Interviewer: What surface does this binder cover?

Designer: A mostly helical face of Enterocin A Immunity from Streptococcus, with neighboring loops. It mixes nonpolar patches with charged and polar side chains. The structures here are modeled, so every binding effect is a prediction.

Interviewer: The target sequence is: MAQGTLEKEILSLTAQLSELLIAHNYREAYTIAGTLNSKLKGDMVIALPIDQIREIQTQLRIYYRQNEKLNTISQSMYGTGKRLAALV

The starting antibody Fv is: VH: QVQLVESGPEMRKPGESLKISCKTSGYTFTNHFLAWVRQLPGKGLQWMGIIYPKTSITRYHPSVQGHVTMSTDSSLTTAYLQWSSLKASDTGIYYCARQGKSSSYPTLFDSWGQGTLVTVSS VL: DIQLTQSPDSLAVSLGERATINCKSSQSLPPYSSSISFLAWYQHKSGQPPKLLFFWTDRRASGVSDRFSGSGSGTDFTLTIDNLQAEDVALYYCQHFSVNSRNFGQGTKLEIK

A model of the two together, with the target as the first chain:
């Protein structure tokens, strides 16, 4: 039960991140990415939808190209995106 | 309390234009995707597209891409669905719906309008 | 793309009895590597907007009567209505939801026998 609850929470947060990136709402996306990162443990085993992770990666590439500079926000979101991709 | 109030029924002939509206209240309009969902005669519900009012980012279902336009006016907290040239096959009921956030899953529809009946006949 | 087929297309059930509505997906609905099923149910009463009943197969939405229950896994899902009441007359839809999907089944009409 506790594992299933955390899995649903991570799935919901991952979907929220995807939707906020699609919407170009990068301020809230940064907040959600931070929450996700705090909940992802290094030894965690969670099955994530690959199409959702691919969408996040696509949107992060768009965000990075549009801003053309590295900053704390882009670095944090990219790091979270890579951690999610590693779990797939 | 969240409310979505749609414009009244419309009757049109094929080839005519139409713009229907969805007035929202009770939530921060710019912070949710808003969707349009239609019900054609003898058919079930079909998702048509989403719009994010803050950024005007839109996504359309392929079946309506190029046929309809979604827009918003954030000062009026209102969403619009519009056709430049209606077809008889557009006859149906058109719902606006708010997409959920933290209390459910983001692609679920947690609040709906009453529906706008659109009748297109010669 | 995932298609949802509901059965029956319509049914009539006596007051106080149990109604059962089935939804079958063209592919398994946890994703291949997940145990969580991305299926929702909606109720659409005549003259009212649609209403979310369940998501993640069996997670009840706020304000939904305990007479309703959702179940199933893989490709087969069920909405059950116990002690049927007159106000339960409606169209019922299942939905597959994901970042790329908001697809509905064709709907099932529930009437009082």
């Amino acid at each position: 039960m506790a594992q299933g609850t955390l899995e649903k929470e991570i799935l919901s947060l991952t979907a929220q991140l995807s939707e906020l990136l699609i919407a170009h709402n990068y301020r809230e996306a940064y907040t959600i990415a931070g929450t996700l990162n705090s909940k992802l443990k290094g030894d965690m085993v969670i099955a994530l939808p690959i199409d959702q992770i691919r969408e996040i990666q696509t949107q992060l590439r768009i965000y990075y190209r549009q801003n053309e500079k590295l900053n704390t926000i882009s670095q944090s979101m990219y790091g979270t995106g890579k951690r999610l991709a590693a779990l797939v | 309390q969240v409310q979505l109030v749609e414009s009244g029924p419309e009757m049109r002939k094929p080839g005519e234009s139409l713009k229907i509206s969805c007035k929202t209240s009770g939530y921060t309009f710019t912070n949710h995707f808003l969707a349009w969902v239609r019900q054609l005669p003898g058919k079930g519900l079909q998702w048509m597209g989403i719009i994010y009012p803050k950024t005007s980012i839109t996504r359309y279902h392929p079946s309506v891409q190029g046929h309809v336009t979604m827009s918003t006016d954030s000062s009026l907290t209102t969403a619009y669905l519009q056709w430049s040239s209606l077809k008889a096959s557009d006859t149906g009921i058109y719902y606006c719906a708010r997409q959920g956030k933290s209390s459910s899953y983001p692609t679920l529809f947690d609040s709906w309008g009453q529906g706008t009946l659109v009748t297109v006949s010669s | 793309d995932i298609q949802l087929t509901q059965s029956p297309d319509s049914l009539a059930v006596s007051l106080g009895e149990r109604a059962t509505i089935n939804c079958k997906s063209s592919q398994s609905l946890p994703p291949y590597s997940s145990s969580i099923s991305f299926l929702a149910w909606y109720q659409h009463k005549s003259g009212q907007p649609p209403k979310l009943l369940f998501f993640w197969t069996d997670r009840r939405a706020s304000g939904v009567s305990d007479r309703f229950s959702g179940s199933g896994s893989g490709t087969d899902f069920t909405l059950t209505i116990d002690n049927l009441q007159a106000e339960d007359v409606a169209l019922y839809y299942c939905q597959h939801f994901s970042v790329n999907s908001r697809n509905f089944g064709q709907g099932t009409k529930l009437e009082i026998k």

How do we name residues?

Designer: H: and L: mark the antibody's heavy and light chains, each numbered sequentially. Target residues have no prefix. Each design is compared with the template, the best design so far.

Interviewer: We begin in CDR-H2, with Y to F at position H:52 and T to N at position H:55.

Designer: H:Y52 rests on A23 and hydrogen-bonds to N25, while H:T55 bonds to the A23 backbone. The pair is predicted to destabilize the complex severely. No reliable pose emerges. Both mutations remove a hydroxyl, but either could be responsible.

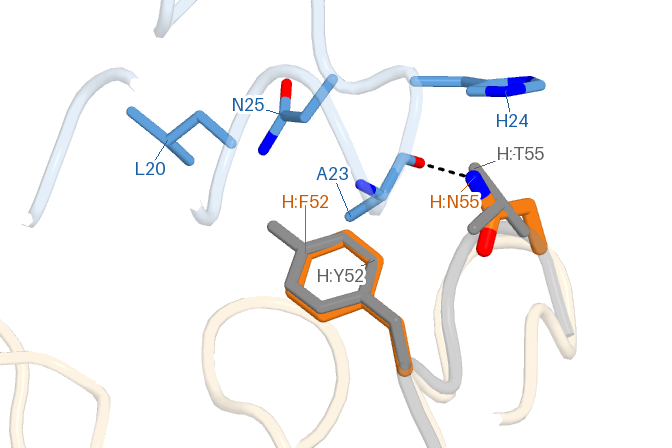
Y to F at H:52 and T to N at H:55 near A23, H24 and N25, with old side chains gray, new ones orange and target residues blue. Here and below, any dashes link polar atoms that lie close in one sampled model; a bond that most other predictions lack is treated as absent in the text.

Interviewer: What about F to L at position H:33, with F to M at position L:38?

Designer: H:F33 in CDR-H1 lies against E19 and A23, and L:F38 in CDR-L1 against L11 and P49. The predicted loss is large, with no dependable placement of the binder. Both replacements are nonpolar, so a flat ring's shape may matter at one or both sites.

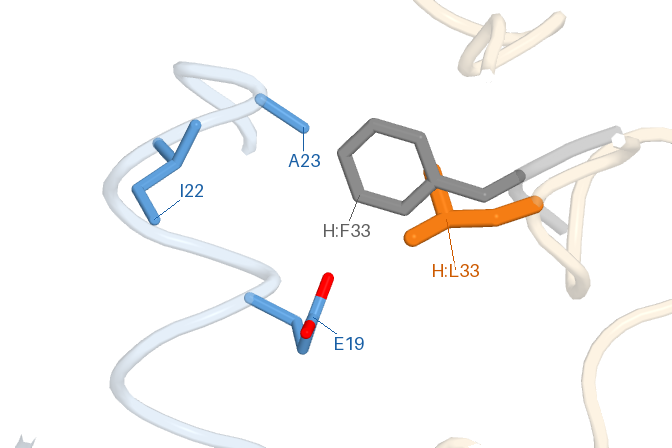
F to L at H:33, beside E19, I22 and A23.

Interviewer: And T to V at position H:55, plus W to Y at position L:56?

Designer: The threonine bonds to the A23 backbone, and the CDR-L2 tryptophan leans on K8. This is predicted to be very harmful, and the pose becomes uncertain. Valine mimics threonine's shape but cannot make that bond, while tyrosine offers a smaller ring.

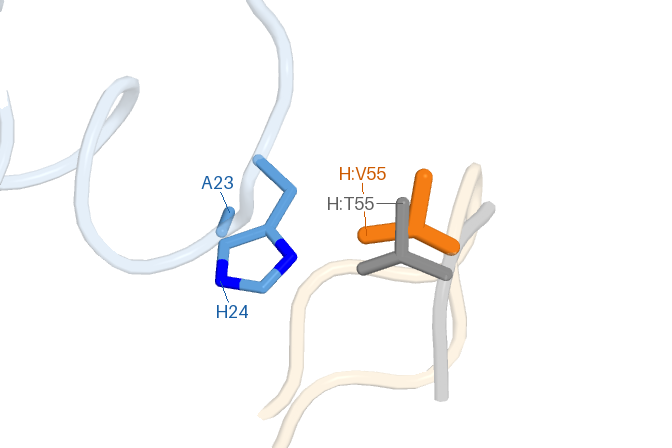
T to V at H:55, beside A23 and H24.

Interviewer: Next is I to F at position H:57, with Y to I at position H:105.

Designer: H:I57 touches A23 and H24. H:Y105, in CDR-H3, covers S12 and A15 and hydrogen-bonds to Q52. Together the mutations bring a steep predicted loss and no trustworthy pose. Phenylalanine might crowd its site, and isoleucine cannot bond to Q52.

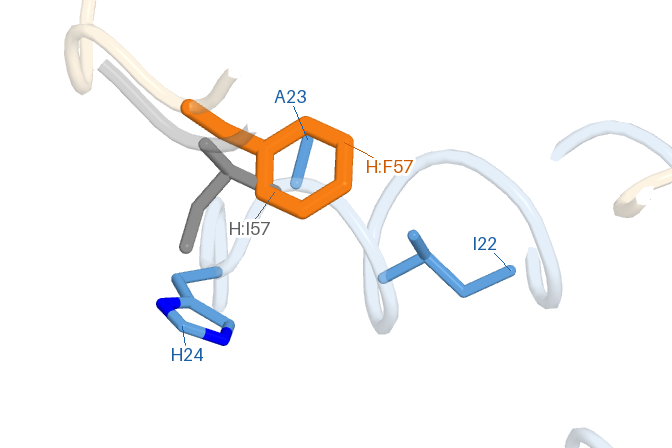
I to F at H:57, near I22, A23 and H24.

Interviewer: Suppose we use I to L at position H:57 and Y to H at position H:105.

Designer: The same contacts are at stake, around A23 and between S12 and Q52. Again the complex is predicted to be strongly destabilized, without a settled pose. Leucine branches differently and histidine has less reach than tyrosine, so these sites may demand a precise fit.

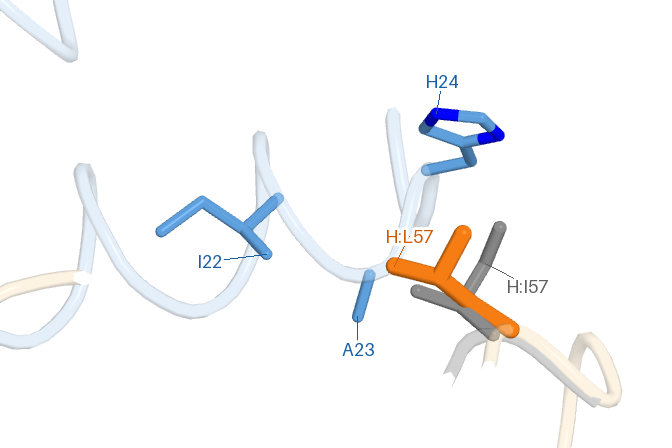
I to L at H:57, near I22, A23 and H24.

Interviewer: How about Y to V at position H:105 and V to Y at position L:99?

Designer: The tyrosine bonds to Q52, and L:V99 in CDR-L3 nestles against D51, Q52 and E55. A large loss is predicted, with no credible pose. Every replacement of H:Y105 has fared badly, suggesting it matters in this template, though a bulky ring at L:99 could also interfere.

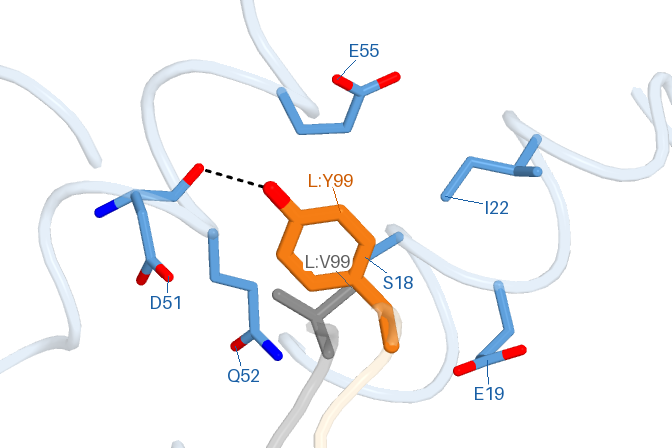
V to Y at L:99, with D51, Q52 and E55.

Interviewer: T to V at position H:55 returns, now with S to A at position H:102.

Designer: H:T55 has its bond to A23, whereas H:S102 only grazes Q16. The design is predicted to be highly harmful, and the binding arrangement is unresolved. Since the serine contributes little contact, I suspect the threonine's lost hydroxyl, although it is never changed alone.

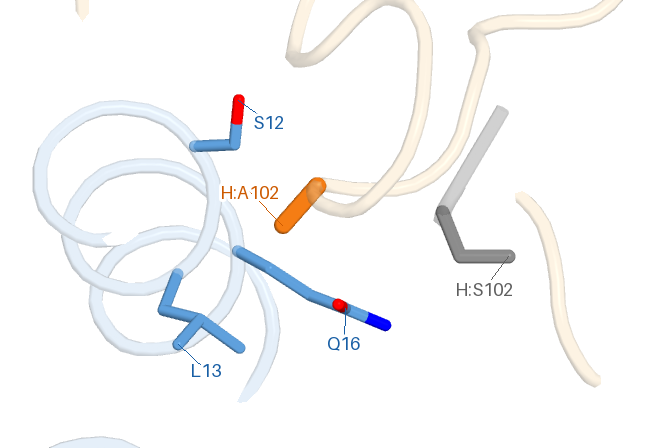
S to A at H:102, near S12, L13 and Q16.

Interviewer: What happens with P to A at position H:106 and N to K at position L:100?

Designer: The CDR-H3 proline sits on A15, Q16 and E19, and the asparagine just brushes D51 and E55. The result is a heavy predicted loss, with no convincing pose. Alanine may cover too little of the helix, and any attraction between lysine and those acids seems insufficient.

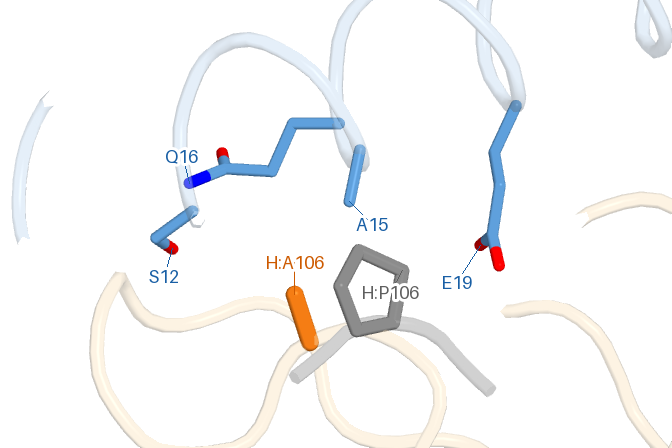
P to A at H:106, facing A15, Q16 and E19.

Interviewer: Then comes R to K at position H:59, with F to A at position L:38.

Designer: H:R59 lies along I22 and forms a salt bridge with E55, while L:F38 meets L11 and P49. This is predicted to destabilize the complex. Neither new residue keeps a lasting contact, and L:W56 moves from K8 to L11. Lysine may lack arginine's reach, and alanine cannot fill a ring's space.

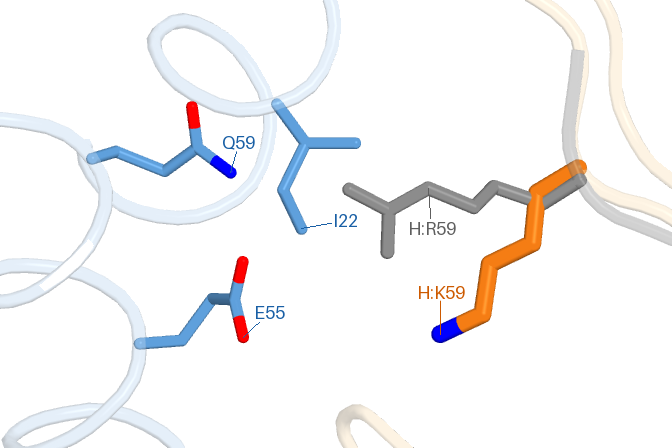
R to K at H:59, near I22, E55 and Q59.

Interviewer: What of P to V at position H:106 and P to V at position L:31?

Designer: H:P106 contacts A15, Q16 and E19, while L:P31 has no persistent target contact. The pair is predicted to stabilize the complex, and becomes the template. H:V106 keeps A15 and Q16. L:V31 makes no lasting contact, but neighboring L:Y32 now settles on L11, L48 and P49. Meanwhile, H:Y105 leaves A15 and L:F38 leaves L11. Removing a proline may let CDR-L1 reach that nonpolar patch, though the mutations' effects cannot be separated.

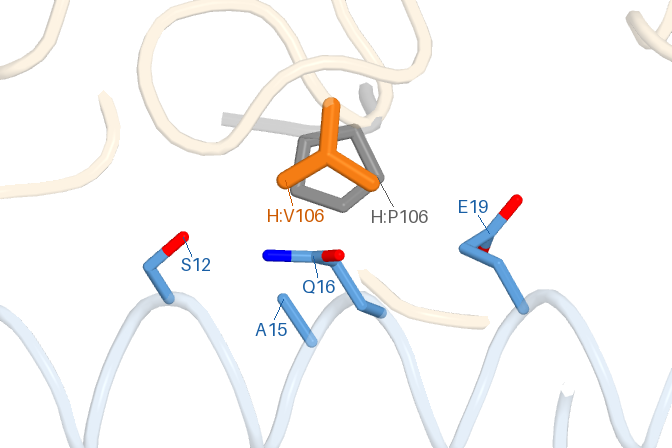
P to V at H:106, facing A15, Q16 and E19.

Interviewer: On that template, take K to I at position H:101 and W to F at position L:56.

Designer: H:K101 forms a salt bridge with E28, and L:W56 now spans K8 and S12. The predicted effect is harmful. The binder shifts, with H:I101 touching Q16 and L:F56 retaining only K8. Other contacts form, but H:S103 and L:V99 lose backbone hydrogen bonds to S12 and D51. The smaller ring may hold the pose less well.

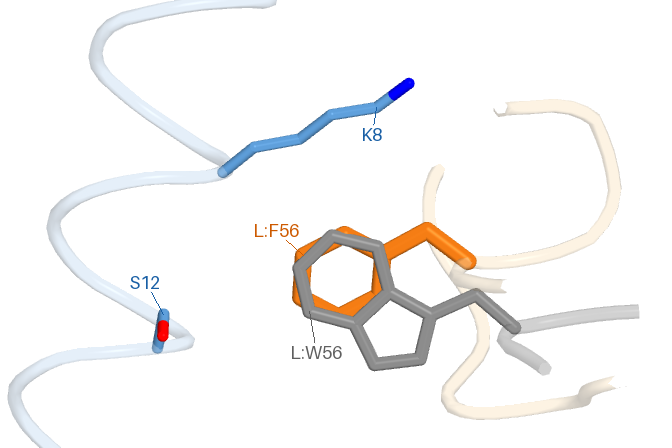
W to F at L:56, beside K8 and S12.

Interviewer: And I to T at position H:57, with V to Y at position H:106?

Designer: The isoleucine covers A23 and H24, the valine A15 and Q16. This gives a predicted loss. H:T57 touches A23 and bonds to its backbone but loses H24, while H:Y106 trades Q16 for S12. The new bond may not repay the altered packing.

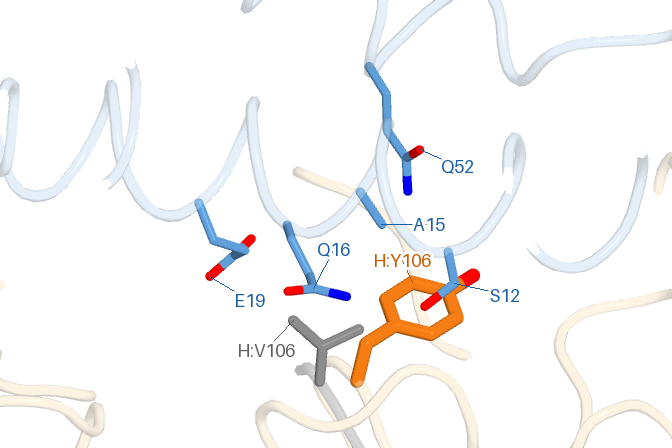
V to Y at H:106, near S12, A15 and Q16.

Interviewer: Now Y to F at position H:52, with S to A at position H:103.

Designer: H:Y52 touches A23 and N25 and bonds to the latter, while H:S103 bonds to S12 through its backbone. This is predicted to be harmless, with no real gain, so the template stays. Phenylalanine keeps the packing without the bond, and alanine keeps the backbone bond. Both hydroxyls appear dispensable, which points toward H:55 in the first design, although the template differed.

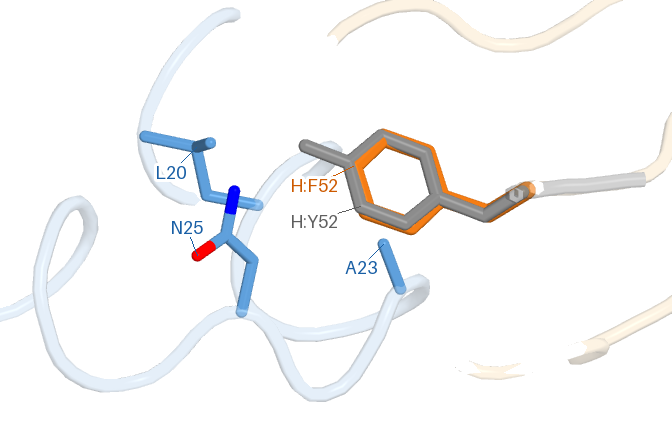
Y to F at H:52, near L20, A23 and N25.

Interviewer: How do K to R at position H:101 and F to L at position L:38 fare?

Designer: The lysine pairs with E28, and the phenylalanine touches P49. They are predicted to destabilize the complex. Arginine preserves the salt bridge, but leucine loses steady contact, making the missing ring the likelier cause.

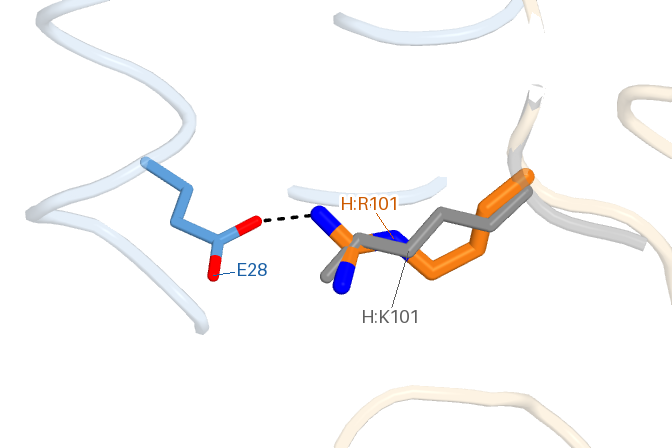
K to R at H:101, beside E28.

Interviewer: Consider I to Y at position L:36 and R to D at position L:59.

Designer: L:I36 rests against K8, and L:R59 puts a positive charge near that same lysine. The outcome is a predicted loss. Yet L:Y36 touches and hydrogen-bonds to K8, L:D59 forms a salt bridge with it, and L:W56 gains L11. These contacts do not explain the result.

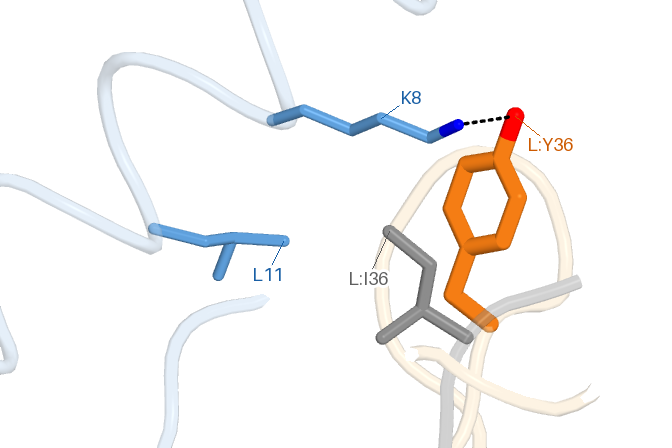
I to Y at L:36, near K8 and L11.

Interviewer: What about K to G at position H:101 and R to S at position L:59?

Designer: H:K101 has the E28 salt bridge, and L:R59 sits near the like-charged K8. The combination is predicted to be helpful and becomes the template. Neither new residue holds a target contact, but CDR-L1 gains hydrogen bonds, from L:S33 to the A47 backbone and L:S34 to the G4 backbone. Relieved repulsion or a more flexible CDR-H3 could contribute. Since the design with aspartate at L:59 fared worse, removing the positive charge is no guarantee.

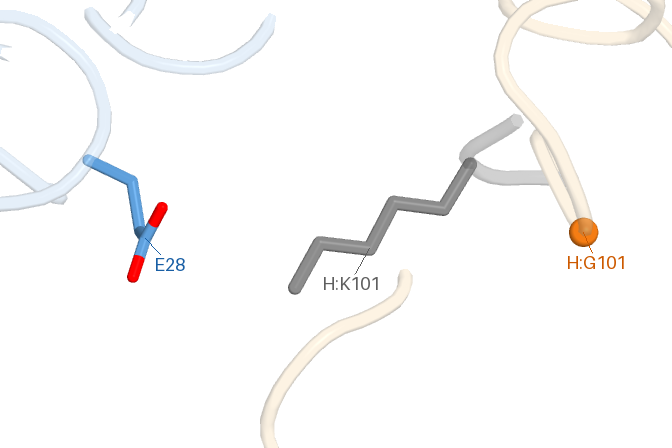
K to G at H:101, near E28.

Interviewer: And W to Q at position L:56, with V to H at position L:99?

Designer: L:W56 now covers K8 and L11. L:V99 fits against D51, Q52 and E55, with a backbone bond to D51. The predicted loss is severe, leaving no reliable pose. Glutamine gives up the broad aromatic surface, and histidine may be too bulky for valine's place.

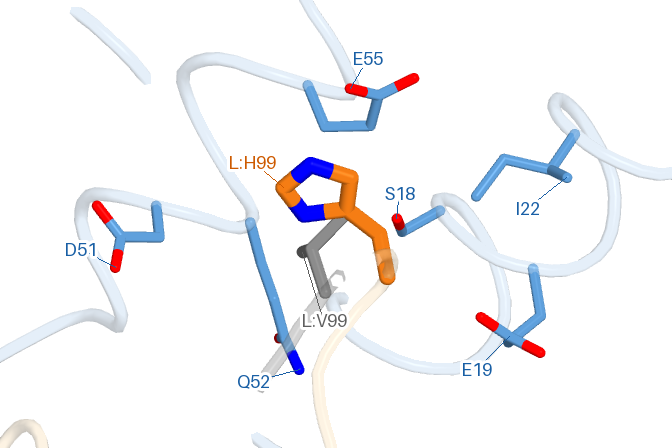
V to H at L:99, with D51, Q52 and E55.

Interviewer: Which design is best overall?

Designer: The one carrying V at H:106, G at H:101, V at L:31 and S at L:59. Its predicted gain over the start is large, though the modeled interface is only moderately certain.

Its sequence is: VH: QVQLVESGPEMRKPGESLKISCKTSGYTFTNHFLAWVRQLPGKGLQWMGIIYPKTSITRYHPSVQGHVTMSTDSSLTTAYLQWSSLKASDTGIYYCARQGGSSSYVTLFDSWGQGTLVTVSS VL: DIQLTQSPDSLAVSLGERATINCKSSQSLPVYSSSISFLAWYQHKSGQPPKLLFFWTDSRASGVSDRFSGSGSGTDFTLTIDNLQAEDVALYYCQHFSVNSRNFGQGTKLEIK

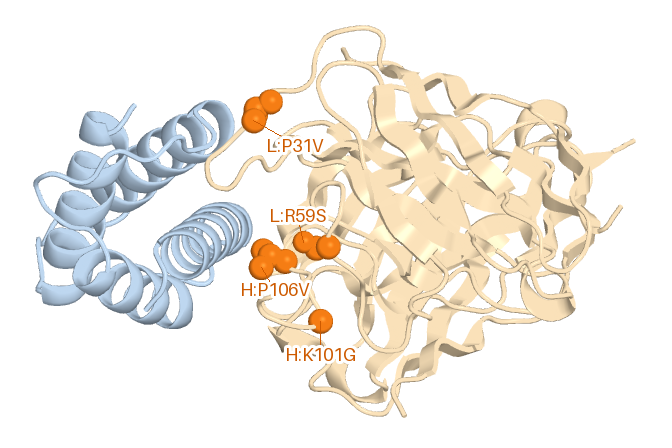
The final complex, with the target pale blue, the binder pale orange and side chains that differ from the start as orange spheres.

Interviewer: What does this target want from a binder?

Designer: The predictions favor aromatic cover around K8, L11 and P49, from L:Y32, L:F38 and L:W56, with L:I36 alongside and small polar L:S33 and L:S34 bonding to the target backbone. Around A23, they favor rings at H:33 and H:52, threonine at H:55 and isoleucine at H:57. Compact valines suit H:106 and L:99. H:R59 and L:R102 supply positive charges for E55 and E19, and H:Q99 bonds to E19, while the E28 salt bridge appears expendable.

They argue against shrinking the contacting rings, enlarging those valines, replacing H:T55 or adding polar bonds at the expense of fit. H:Y105 warrants caution too, although it is not among the final design's main contacts. Because the mutations come in pairs, each single-position preference remains an inference.